Q: What surface of the target does this binder cover?

A: A mostly helical patch, mixing hydrophobic and charged side chains, on a glycoside hydrolase family protein from an unclassified Methylobacterium. The 72-residue minibinder lays helices 1 and 3 against it. Every structure and every effect on binding here is a computer prediction, not a measurement.

Q: The target sequence is: MLVKALGEFAGASVEKCITREILDPTYVAFLDLAYNIGSGAFCRSTVVRKFNAGDRRGACDALLLFNKAGGKVIPGLTARRERERALCLKGI

The starting binder is: SIKRILIALLIQVLPDLKDDVKDIKRIIKENKGKSKEEQKKAVTNYIKSKDFQSTIKLLIDILKALYELFKQ

Predicted complex (target, then binder):
């Protein structure tokens, strides 16, 4: 039951909208972002668009775009996105 | 495997939680001279934030999944 919840979220987000082969480090980084911003926003994001276009490094860089709340850059979100980018790059 | 993915997610989430604890401590310190209501409101606003709540939700989902896998 509980393993299903995480798997169902991944299936409705990363696995649904990612169309190219994806390695575990990048998958984990994208799933982390999708939890933070929601599956719909993730699937419509520049991250997904660039990854599906084959621009894997550009997709990892695009993670840094999600550093704002209420239209303002938030340092704590920036640190999170930088950790996600570092992990993402290990899987390209 | 699912276990490797869950452990990698946990490793990613733990520094976020550590930073969240530091932020709560900072908010408490910054509001020390204010009224009790202002102090409570500052901490409550942070805890209710979408970013904090999503981090907690992810952590809980990871821990539940690990528990079920190791219980087997």
């Amino acid at each position: 039951m509980l393993v299903k919840a995480l798997g169902e979220f991944a299936g409705a987000s990363v696995e649904k909208c990612i169309t190219r082969e994806i390695l575990d480090p990048t998958y984990v980084a994208f799933l982390d972002l999708a939890y933070n911003i929601g599956s719909g926003a993730f699937c419509r994001s520049t991250v997904v668009r660039k990854f599906n276009a084959g621009d894997r490094r550009g997709a990892c860089d695009a993670l840094l775009l999600f550093n704002k709340a209420g239209g303002k850059v938030i340092p704590g979100l920036t640190a999170r996105r930088e950790r996600e980018r570092a992990l993402c790059l290990k899987g390209i | 495997s699912i276990k490797r993915i869950l452990i990698a997610l946990l490793i990613q989430v733990l520094p976020d939680l550590k930073d969240d604890v530091k932020d709560i401590k900072r908010i408490i310190k910054e509001n020390k001279g204010k009224s009790k209501e202002e102090q409570k409101k500052a901490v409550t606003n942070y805890i209710k934030s979408k970013d904090f709540q999503s981090t907690i939700k992810l952590l809980i989902d990871i821990l539940k999944a690990l528990y079920e896998l190791f219980k087997q």

Each round edits the baseline, the best binder so far. On helix 3, Asp61 hydrogen-bonds to target Tyr35 and Leu69 touches target Val3. If p.Asp61Lys and p.Leu69Glu were the only differences, would binding stay the same?

A: No, it is predicted to decrease. Lys61 lies against target Phe9 and Tyr35 without the hydrogen bond, and Glu69 makes no lasting contact. Either loss could matter.

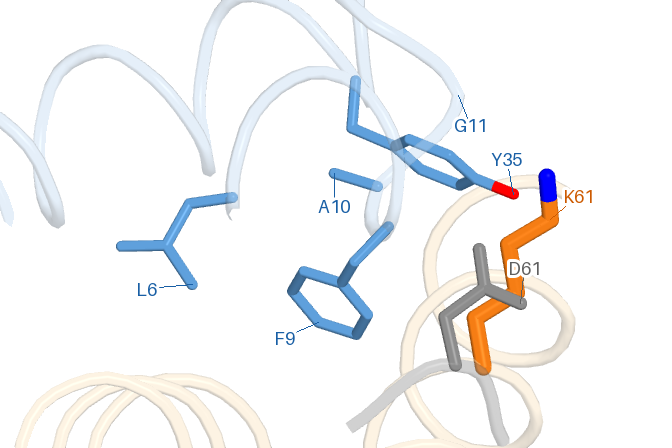
The edit p.Asp61Lys, old side chain gray and new orange, with target residues including Phe9 and Tyr35 in blue. These views use one predicted model apiece and draw its polar contacts as dashes; the discussion ignores those that don't recur across predictions.

Q: Gln12 touches target Arg83 and Glu84, Lys50 grazes target Asn36 and Ile37, and Leu58 covers target Asp32 and Tyr35. Do p.Gln12Trp, p.Lys50Leu and p.Leu58Gly give the target a stronger partner?

A: No, a far weaker one is predicted, with no reliable placement. Glycine may remove packing and loosen helix 3, but the edits can't be separated.

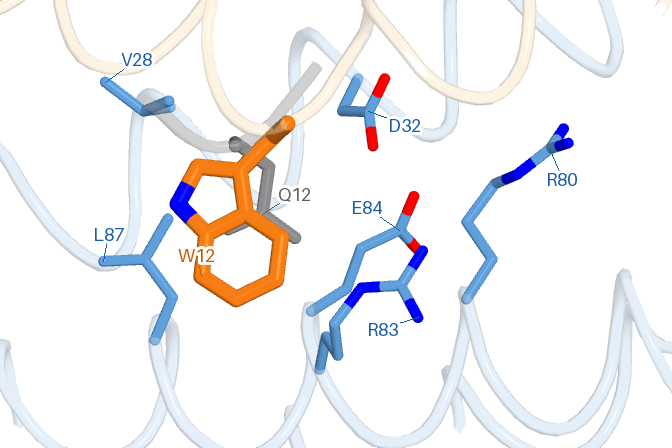
The edit p.Gln12Trp near target Arg83 and Glu84.

Q: Ile5, on helix 1, touches target Tyr27. Up, down, or flat: binding after p.Ile5Val with p.Leu58Phe?

A: Flat, as modelled. Val5 touches target Asp24 instead, and Phe58 keeps leucine's partners. The starting design remains the baseline.

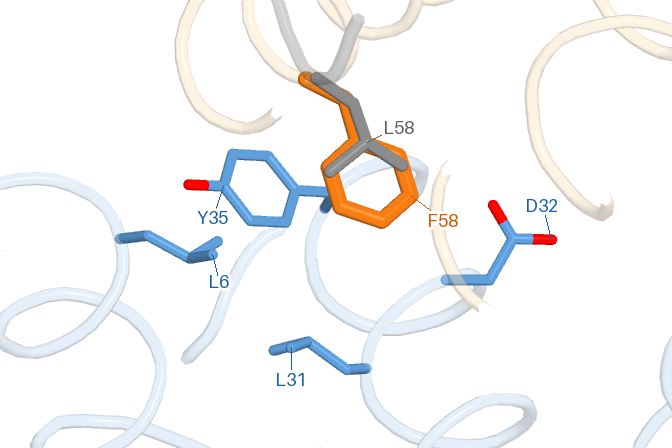
The edit p.Leu58Phe beside target Asp32 and Tyr35.

Q: Asp51, on helix 3, hydrogen-bonds to target Asn36 and touches target Leu77. With only p.Asp51Asn, would binding stay the same?

A: No, predicted binding increases, and the edit is kept. Asn51 holds both contacts, while helix 1 gains packing against target Leu6 and Val28. A neutral amide may sit more easily beside leucine than a charge does.

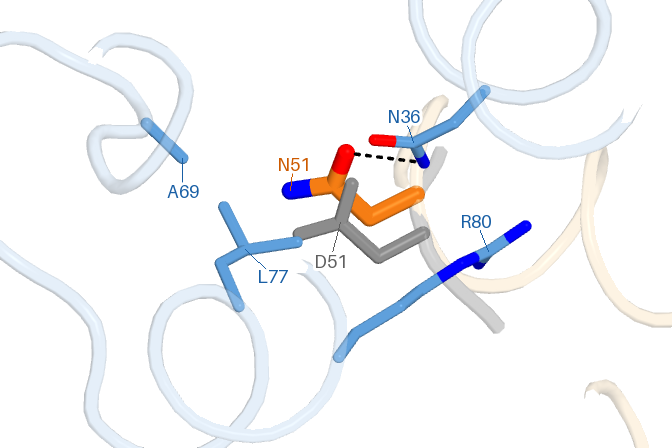
The edit p.Asp51Asn with target Asn36 and Leu77.

Q: Pro15 rests on target Arg83. Does p.Pro15Gln make a stronger partner?

A: Yes, by prediction, and it becomes the baseline. Gln15 adds a backbone hydrogen bond with target Arg83, and binder Asp23 bonds to the backbone of target Gly76. Removing proline probably also relaxes helix 1.

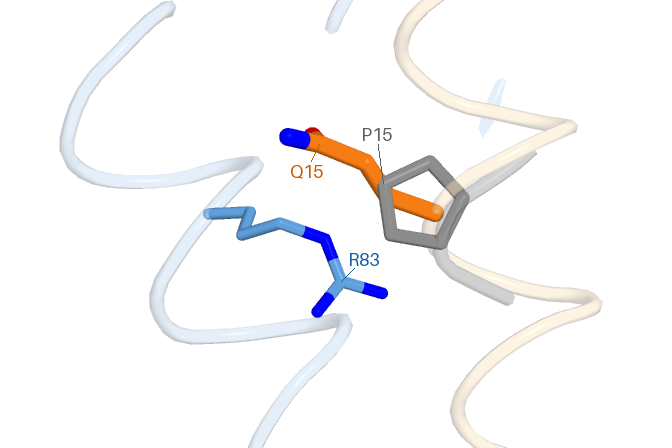
The edit p.Pro15Gln beside target Arg83.

Q: Leu58 now touches target Tyr35, while Leu66 has no stable contact. Up, down, or flat after p.Leu58Phe and p.Leu66Phe?

A: Up, in the prediction, so both carry forward. Phe58 spans target Asp32 and Tyr35, and binder Asp20 gains a salt bridge to target Arg80. Phe66 stays off the target. Since the earlier pairing with Phe58 is flat, neither edit earns sole credit.

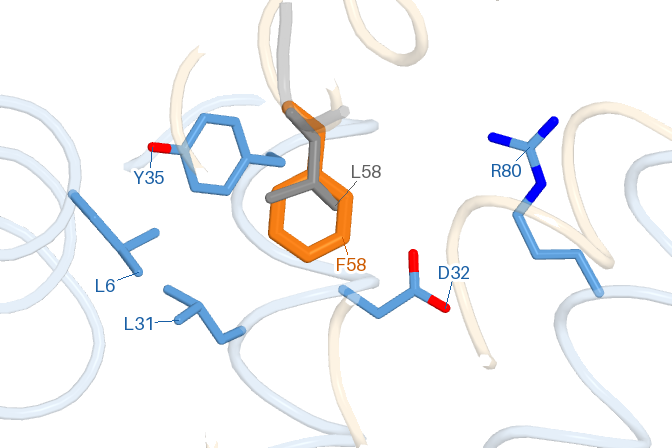
The edit p.Leu58Phe among target Leu31, Asp32, Tyr35 and Arg80.

Q: Lys57 touches target Tyr35, Asp61 hydrogen-bonds to it, and Glu68 brushes target Leu2. Would binding be unchanged by p.Lys57Asp, p.Asp61Leu and p.Glu68Ser?

A: No, it is expected to fall. Leu61 keeps the packing but can't make the hydrogen bond, and Asp57 and Ser68 scarcely reach the target. That bond is again a suspect, though never tested alone.

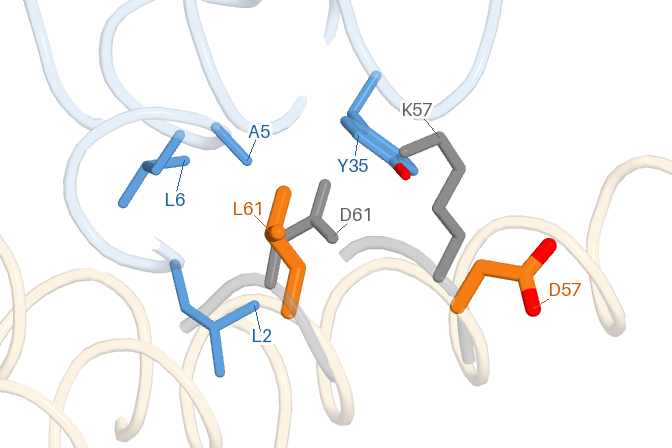
The edits p.Asp61Leu and p.Lys57Asp near target Ala5, Leu6 and Tyr35.

Q: Thr55 hydrogen-bonds to target Arg80, and Lys57 and Phe58 meet target Tyr35. Do p.Thr55Trp, p.Lys57Trp and p.Phe58Tyr make a stronger partner?

A: No, a much weaker one, as computed. Tyr58 adds a hydrogen bond to target Asp32, but neither tryptophan settles on the target, so their lost contacts plausibly outweigh it.

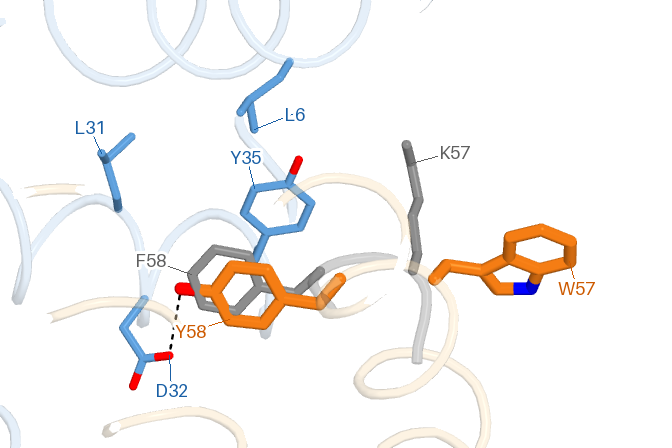
The edits p.Phe58Tyr and p.Lys57Trp with target Asp32 and Tyr35.

Q: Asp16, on helix 1, forms salt bridges with target Arg80 and Arg83 but sits near the like-charged target Asp32. Up, down, or flat after p.Asp16Asn?

A: Flat, by prediction, so Asp16 stays. Asn16 hydrogen-bonds to target Asp32 and Arg83. Relief from repulsion may offset the lost salt bridges.

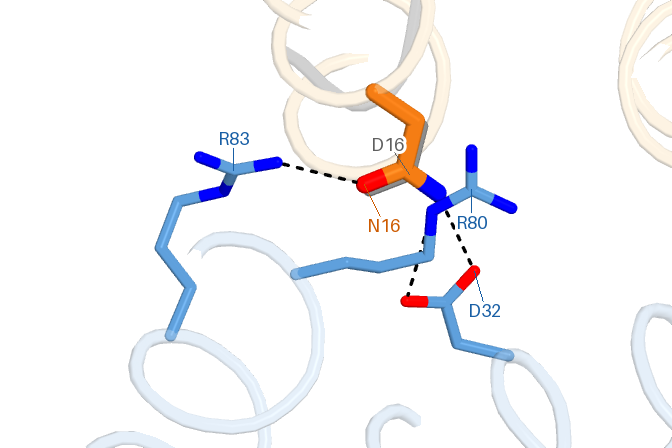
The edit p.Asp16Asn among target Asp32, Arg80 and Arg83.

Q: On the same helix, Ala8 touches target Val28, while Asp19 touches target Gly76 and pairs with target Arg83. With p.Ala8Tyr, p.Asp16Thr and p.Asp19Trp, would binding stay the same?

A: No, modelled binding increases, and all three join the baseline. Tyr8 reaches target Val28 and Leu87, Thr16 hydrogen-bonds to target Arg83, and Trp19 covers target Pro75, Gly76 and Ala79. Binder Arg4 also pairs with target Asp24. Broader packing seems to outweigh the loss of several salt bridges and backbone hydrogen bonds, though each edit's share is unknown.

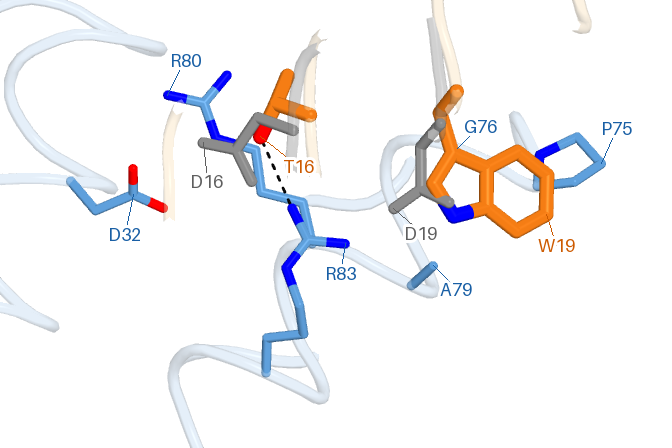
The edits p.Asp19Trp and p.Asp16Thr with target Pro75, Gly76, Ala79, Arg80 and Arg83.

Q: Gln15 now simply leans on target Arg83. Does p.Gln15His give a stronger partner?

A: No, an equivalent one is predicted, and Gln15 stays. Histidine makes the same contact, suggesting some tolerance here.

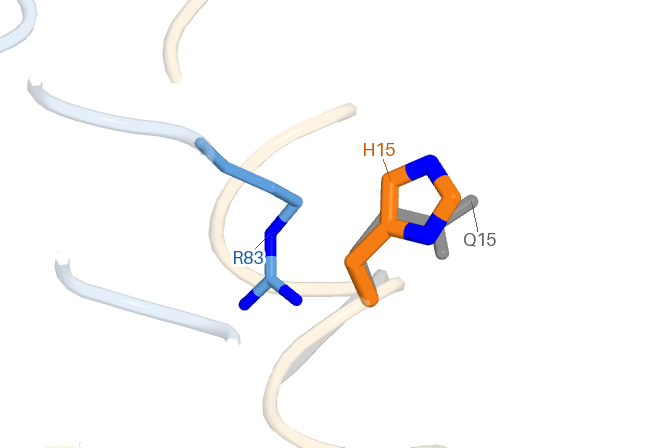
The edit p.Gln15His beside target Arg83.

Q: Leu9 nestles against target Leu6, Val28 and Leu31. Up, down, or flat after p.Leu9Ile?

A: Down, as modelled. Of those three, Ile9 keeps only Val28. Branching closer to the backbone probably costs it reach into this hydrophobic patch.

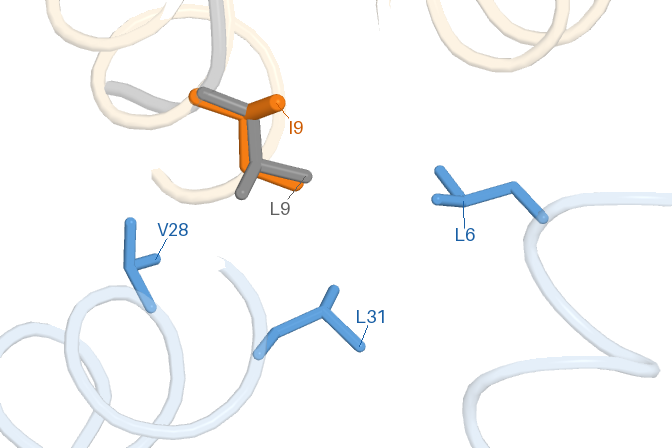
The edit p.Leu9Ile with target Leu6, Val28 and Leu31.

Q: Asn51 still bonds to target Asn36 and touches target Leu77. If p.Asn51Leu were the only difference, would binding hold steady?

A: No, predicted binding drops sharply, and the binder's position becomes uncertain. Aspartate and asparagine both make that hydrogen bond and leucine's side chain cannot, so it looks like an anchor.

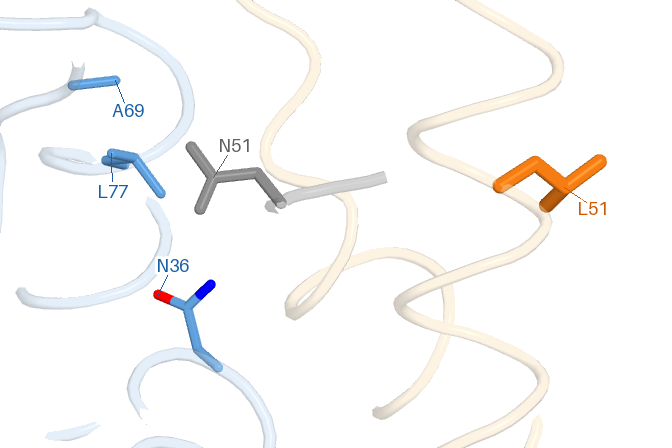
The edit p.Asn51Leu, overlaid on the earlier design's pose, near target Asn36, Ala69 and Leu77.

Q: The binder's Leu6 just grazes the target's Leu6. Does p.Leu6Ile make a stronger partner?

A: No, a comparable one in the prediction, and it isn't kept. Ile6 is equally peripheral, which may explain why, although binder Arg4 loses its salt bridge.

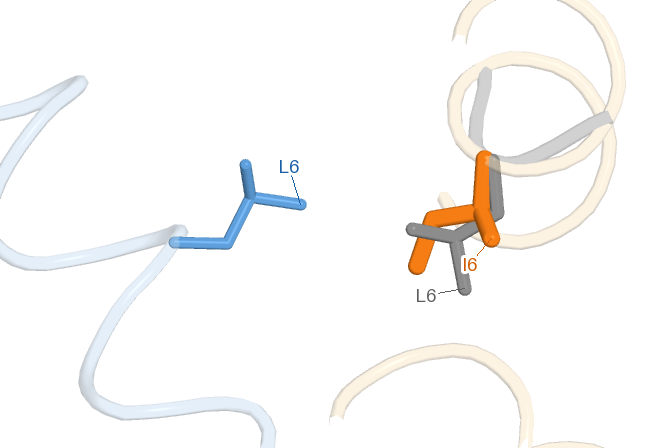
The binder edit p.Leu6Ile near target Leu6.

Q: Ser1, in a loop, hydrogen-bonds to target Asp24, Thr16 bonds to target Arg83, and Tyr67 touches target Leu2. Up, down, or flat after p.Ser1Phe, p.Thr16Ile and p.Tyr67His?

A: Far down, as computed. Ile16 still touches target Arg80, but both hydrogen bonds vanish and His67 loses steady contact. Any of these losses could contribute.

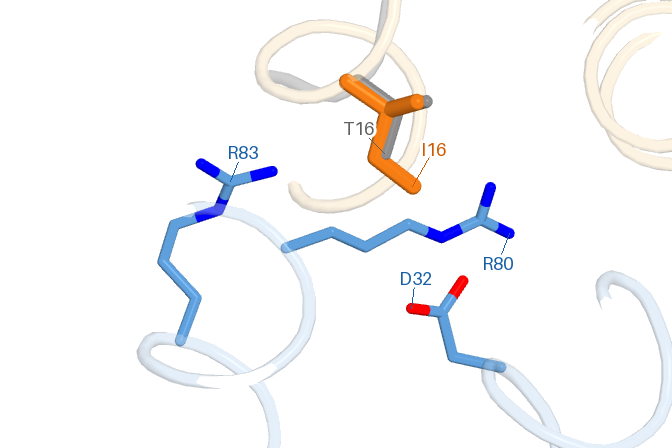
The edit p.Thr16Ile among target Asp32, Arg80 and Arg83.

Q: Ile5 lies against target Asp24, Tyr27 and Val28. Would binding be the same with p.Ile5Tyr?

A: No, it is predicted to decrease. Tyr5 trades target Tyr27 for Pro25. Despite new hydrogen bonds elsewhere, binder Arg4, Leu9 and Gln12 each lose a contact, so the larger ring may shift helix 1.

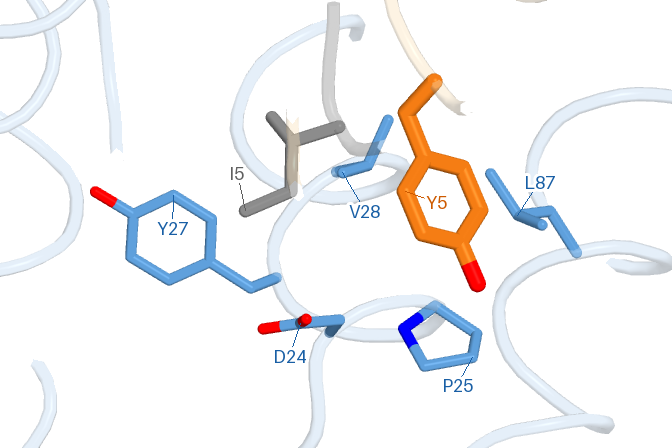
The edit p.Ile5Tyr with target Asp24, Pro25, Tyr27 and Val28.

Q: Arg4 pairs with target Asp24, and Gln12 touches target Leu87. Do p.Arg4Ile and p.Gln12Trp give a stronger partner?

A: No, a far weaker one is expected. Trp12 touches target Asp32, Arg83, Glu84 and Leu87, but the salt bridge goes and binder Ile5 loses packing. That bridge also disappears with p.Leu6Ile at no clear cost, so crowding by tryptophan is plausible, though unproven.

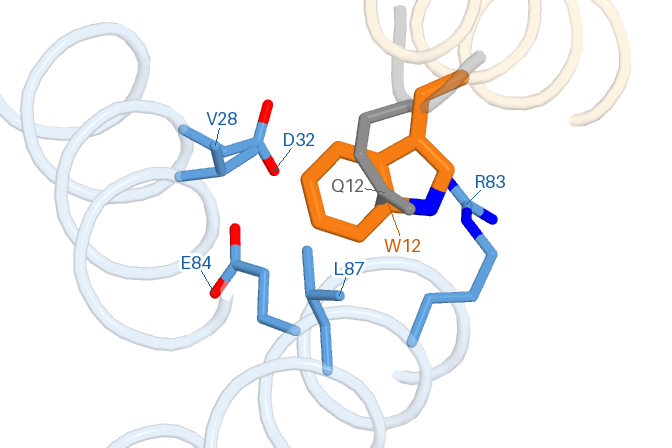
The edit p.Gln12Trp among target Asp32, Arg83, Glu84 and Leu87.

Q: Phe58 covers target Asp32 and Tyr35. Up, down, or flat after p.Phe58Tyr alone?

A: Flat, by prediction, so Phe58 stays. Tyr58 keeps the packing and hydrogen-bonds to target Asp32, perhaps only repaying the cost of taking its hydroxyl out of water.

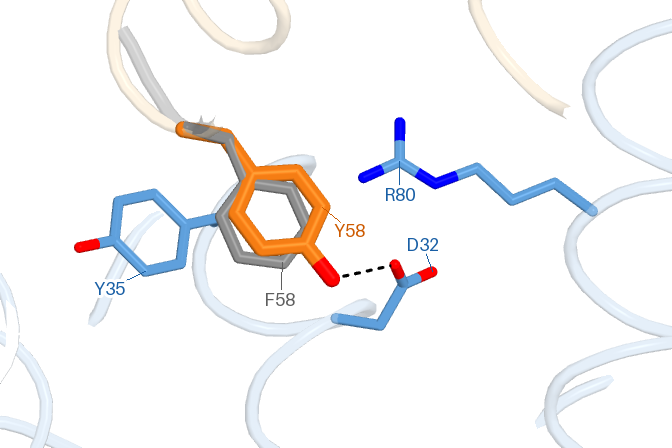
The edit p.Phe58Tyr beside target Asp32, Tyr35 and Arg80.

Q: Further along helix 3, Ala65 skims target Leu6, and Glu68 skims target Leu2 and Val3. Would binding stay the same with p.Phe58Tyr, p.Ala65Leu and p.Glu68Tyr?

A: No, modelled binding falls steeply. Leu65 meets target Leu2, Ala5, Leu6 and Phe9, and Tyr68 meets target Met1, but binder Arg4, Asp61 and Tyr67 lose contacts. Tyr58 alone is neutral, so the added bulk at 65 or 68 is the likelier cause.

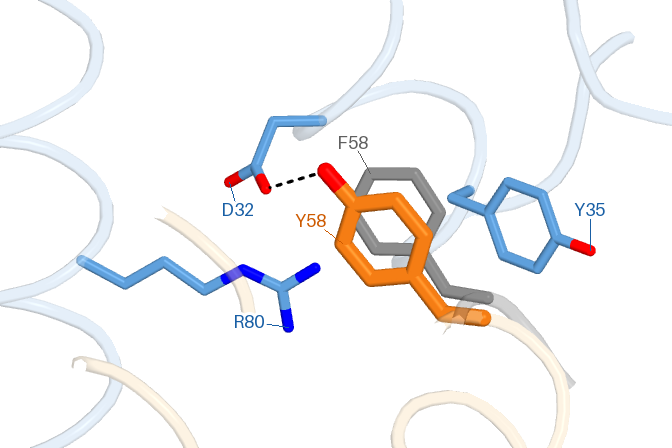
The edit p.Phe58Tyr with target Asp32, Tyr35 and Arg80.

Q: Which design comes out best?

A: The one carrying p.Ala8Tyr, p.Pro15Gln, p.Asp16Thr, p.Asp19Trp, p.Asp51Asn, p.Leu58Phe and p.Leu66Phe, predicted to bind far better than the start: SIKRILIYLLIQVLQTLKWDVKDIKRIIKENKGKSKEEQKKAVTNYIKSKNFQSTIKFLIDILKAFYELFKQ

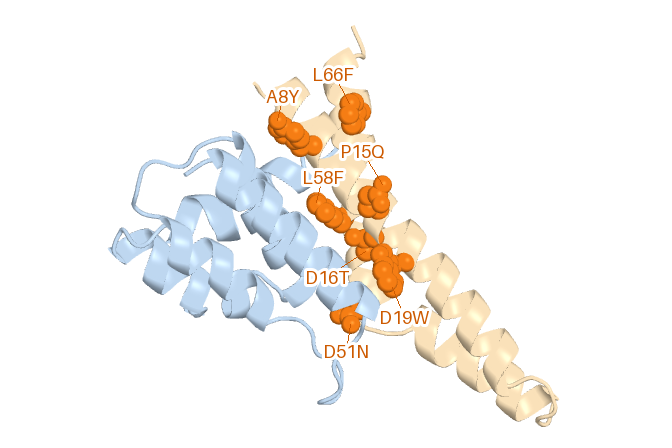
The final complex, target pale blue and binder pale orange, with side chains that differ from the start as orange spheres.

Q: What does this target want from a binder?

A: On helix 1, the predictions favor closely fitted aliphatic side chains, Ile5 and Leu9, around target Val28, and glutamine or histidine over proline at 15. They favor Tyr8, Thr16 and Trp19 as a set: two rings on nonpolar surface and a small polar residue bonding to target Arg83.

On helix 3, they favor a neutral hydrogen-bonding residue at 51 facing target Asn36, phenylalanine or tyrosine at 58 against target Tyr35, and probably Asp61 bonding to that same tyrosine.

They argue against leucine at binder position 51, isoleucine at 9 and tyrosine at 5. On evidence from combined edits only, they also discourage glycine at 58 and added bulk at 12, 55, 57, 65 and 68, even where it brings new contacts.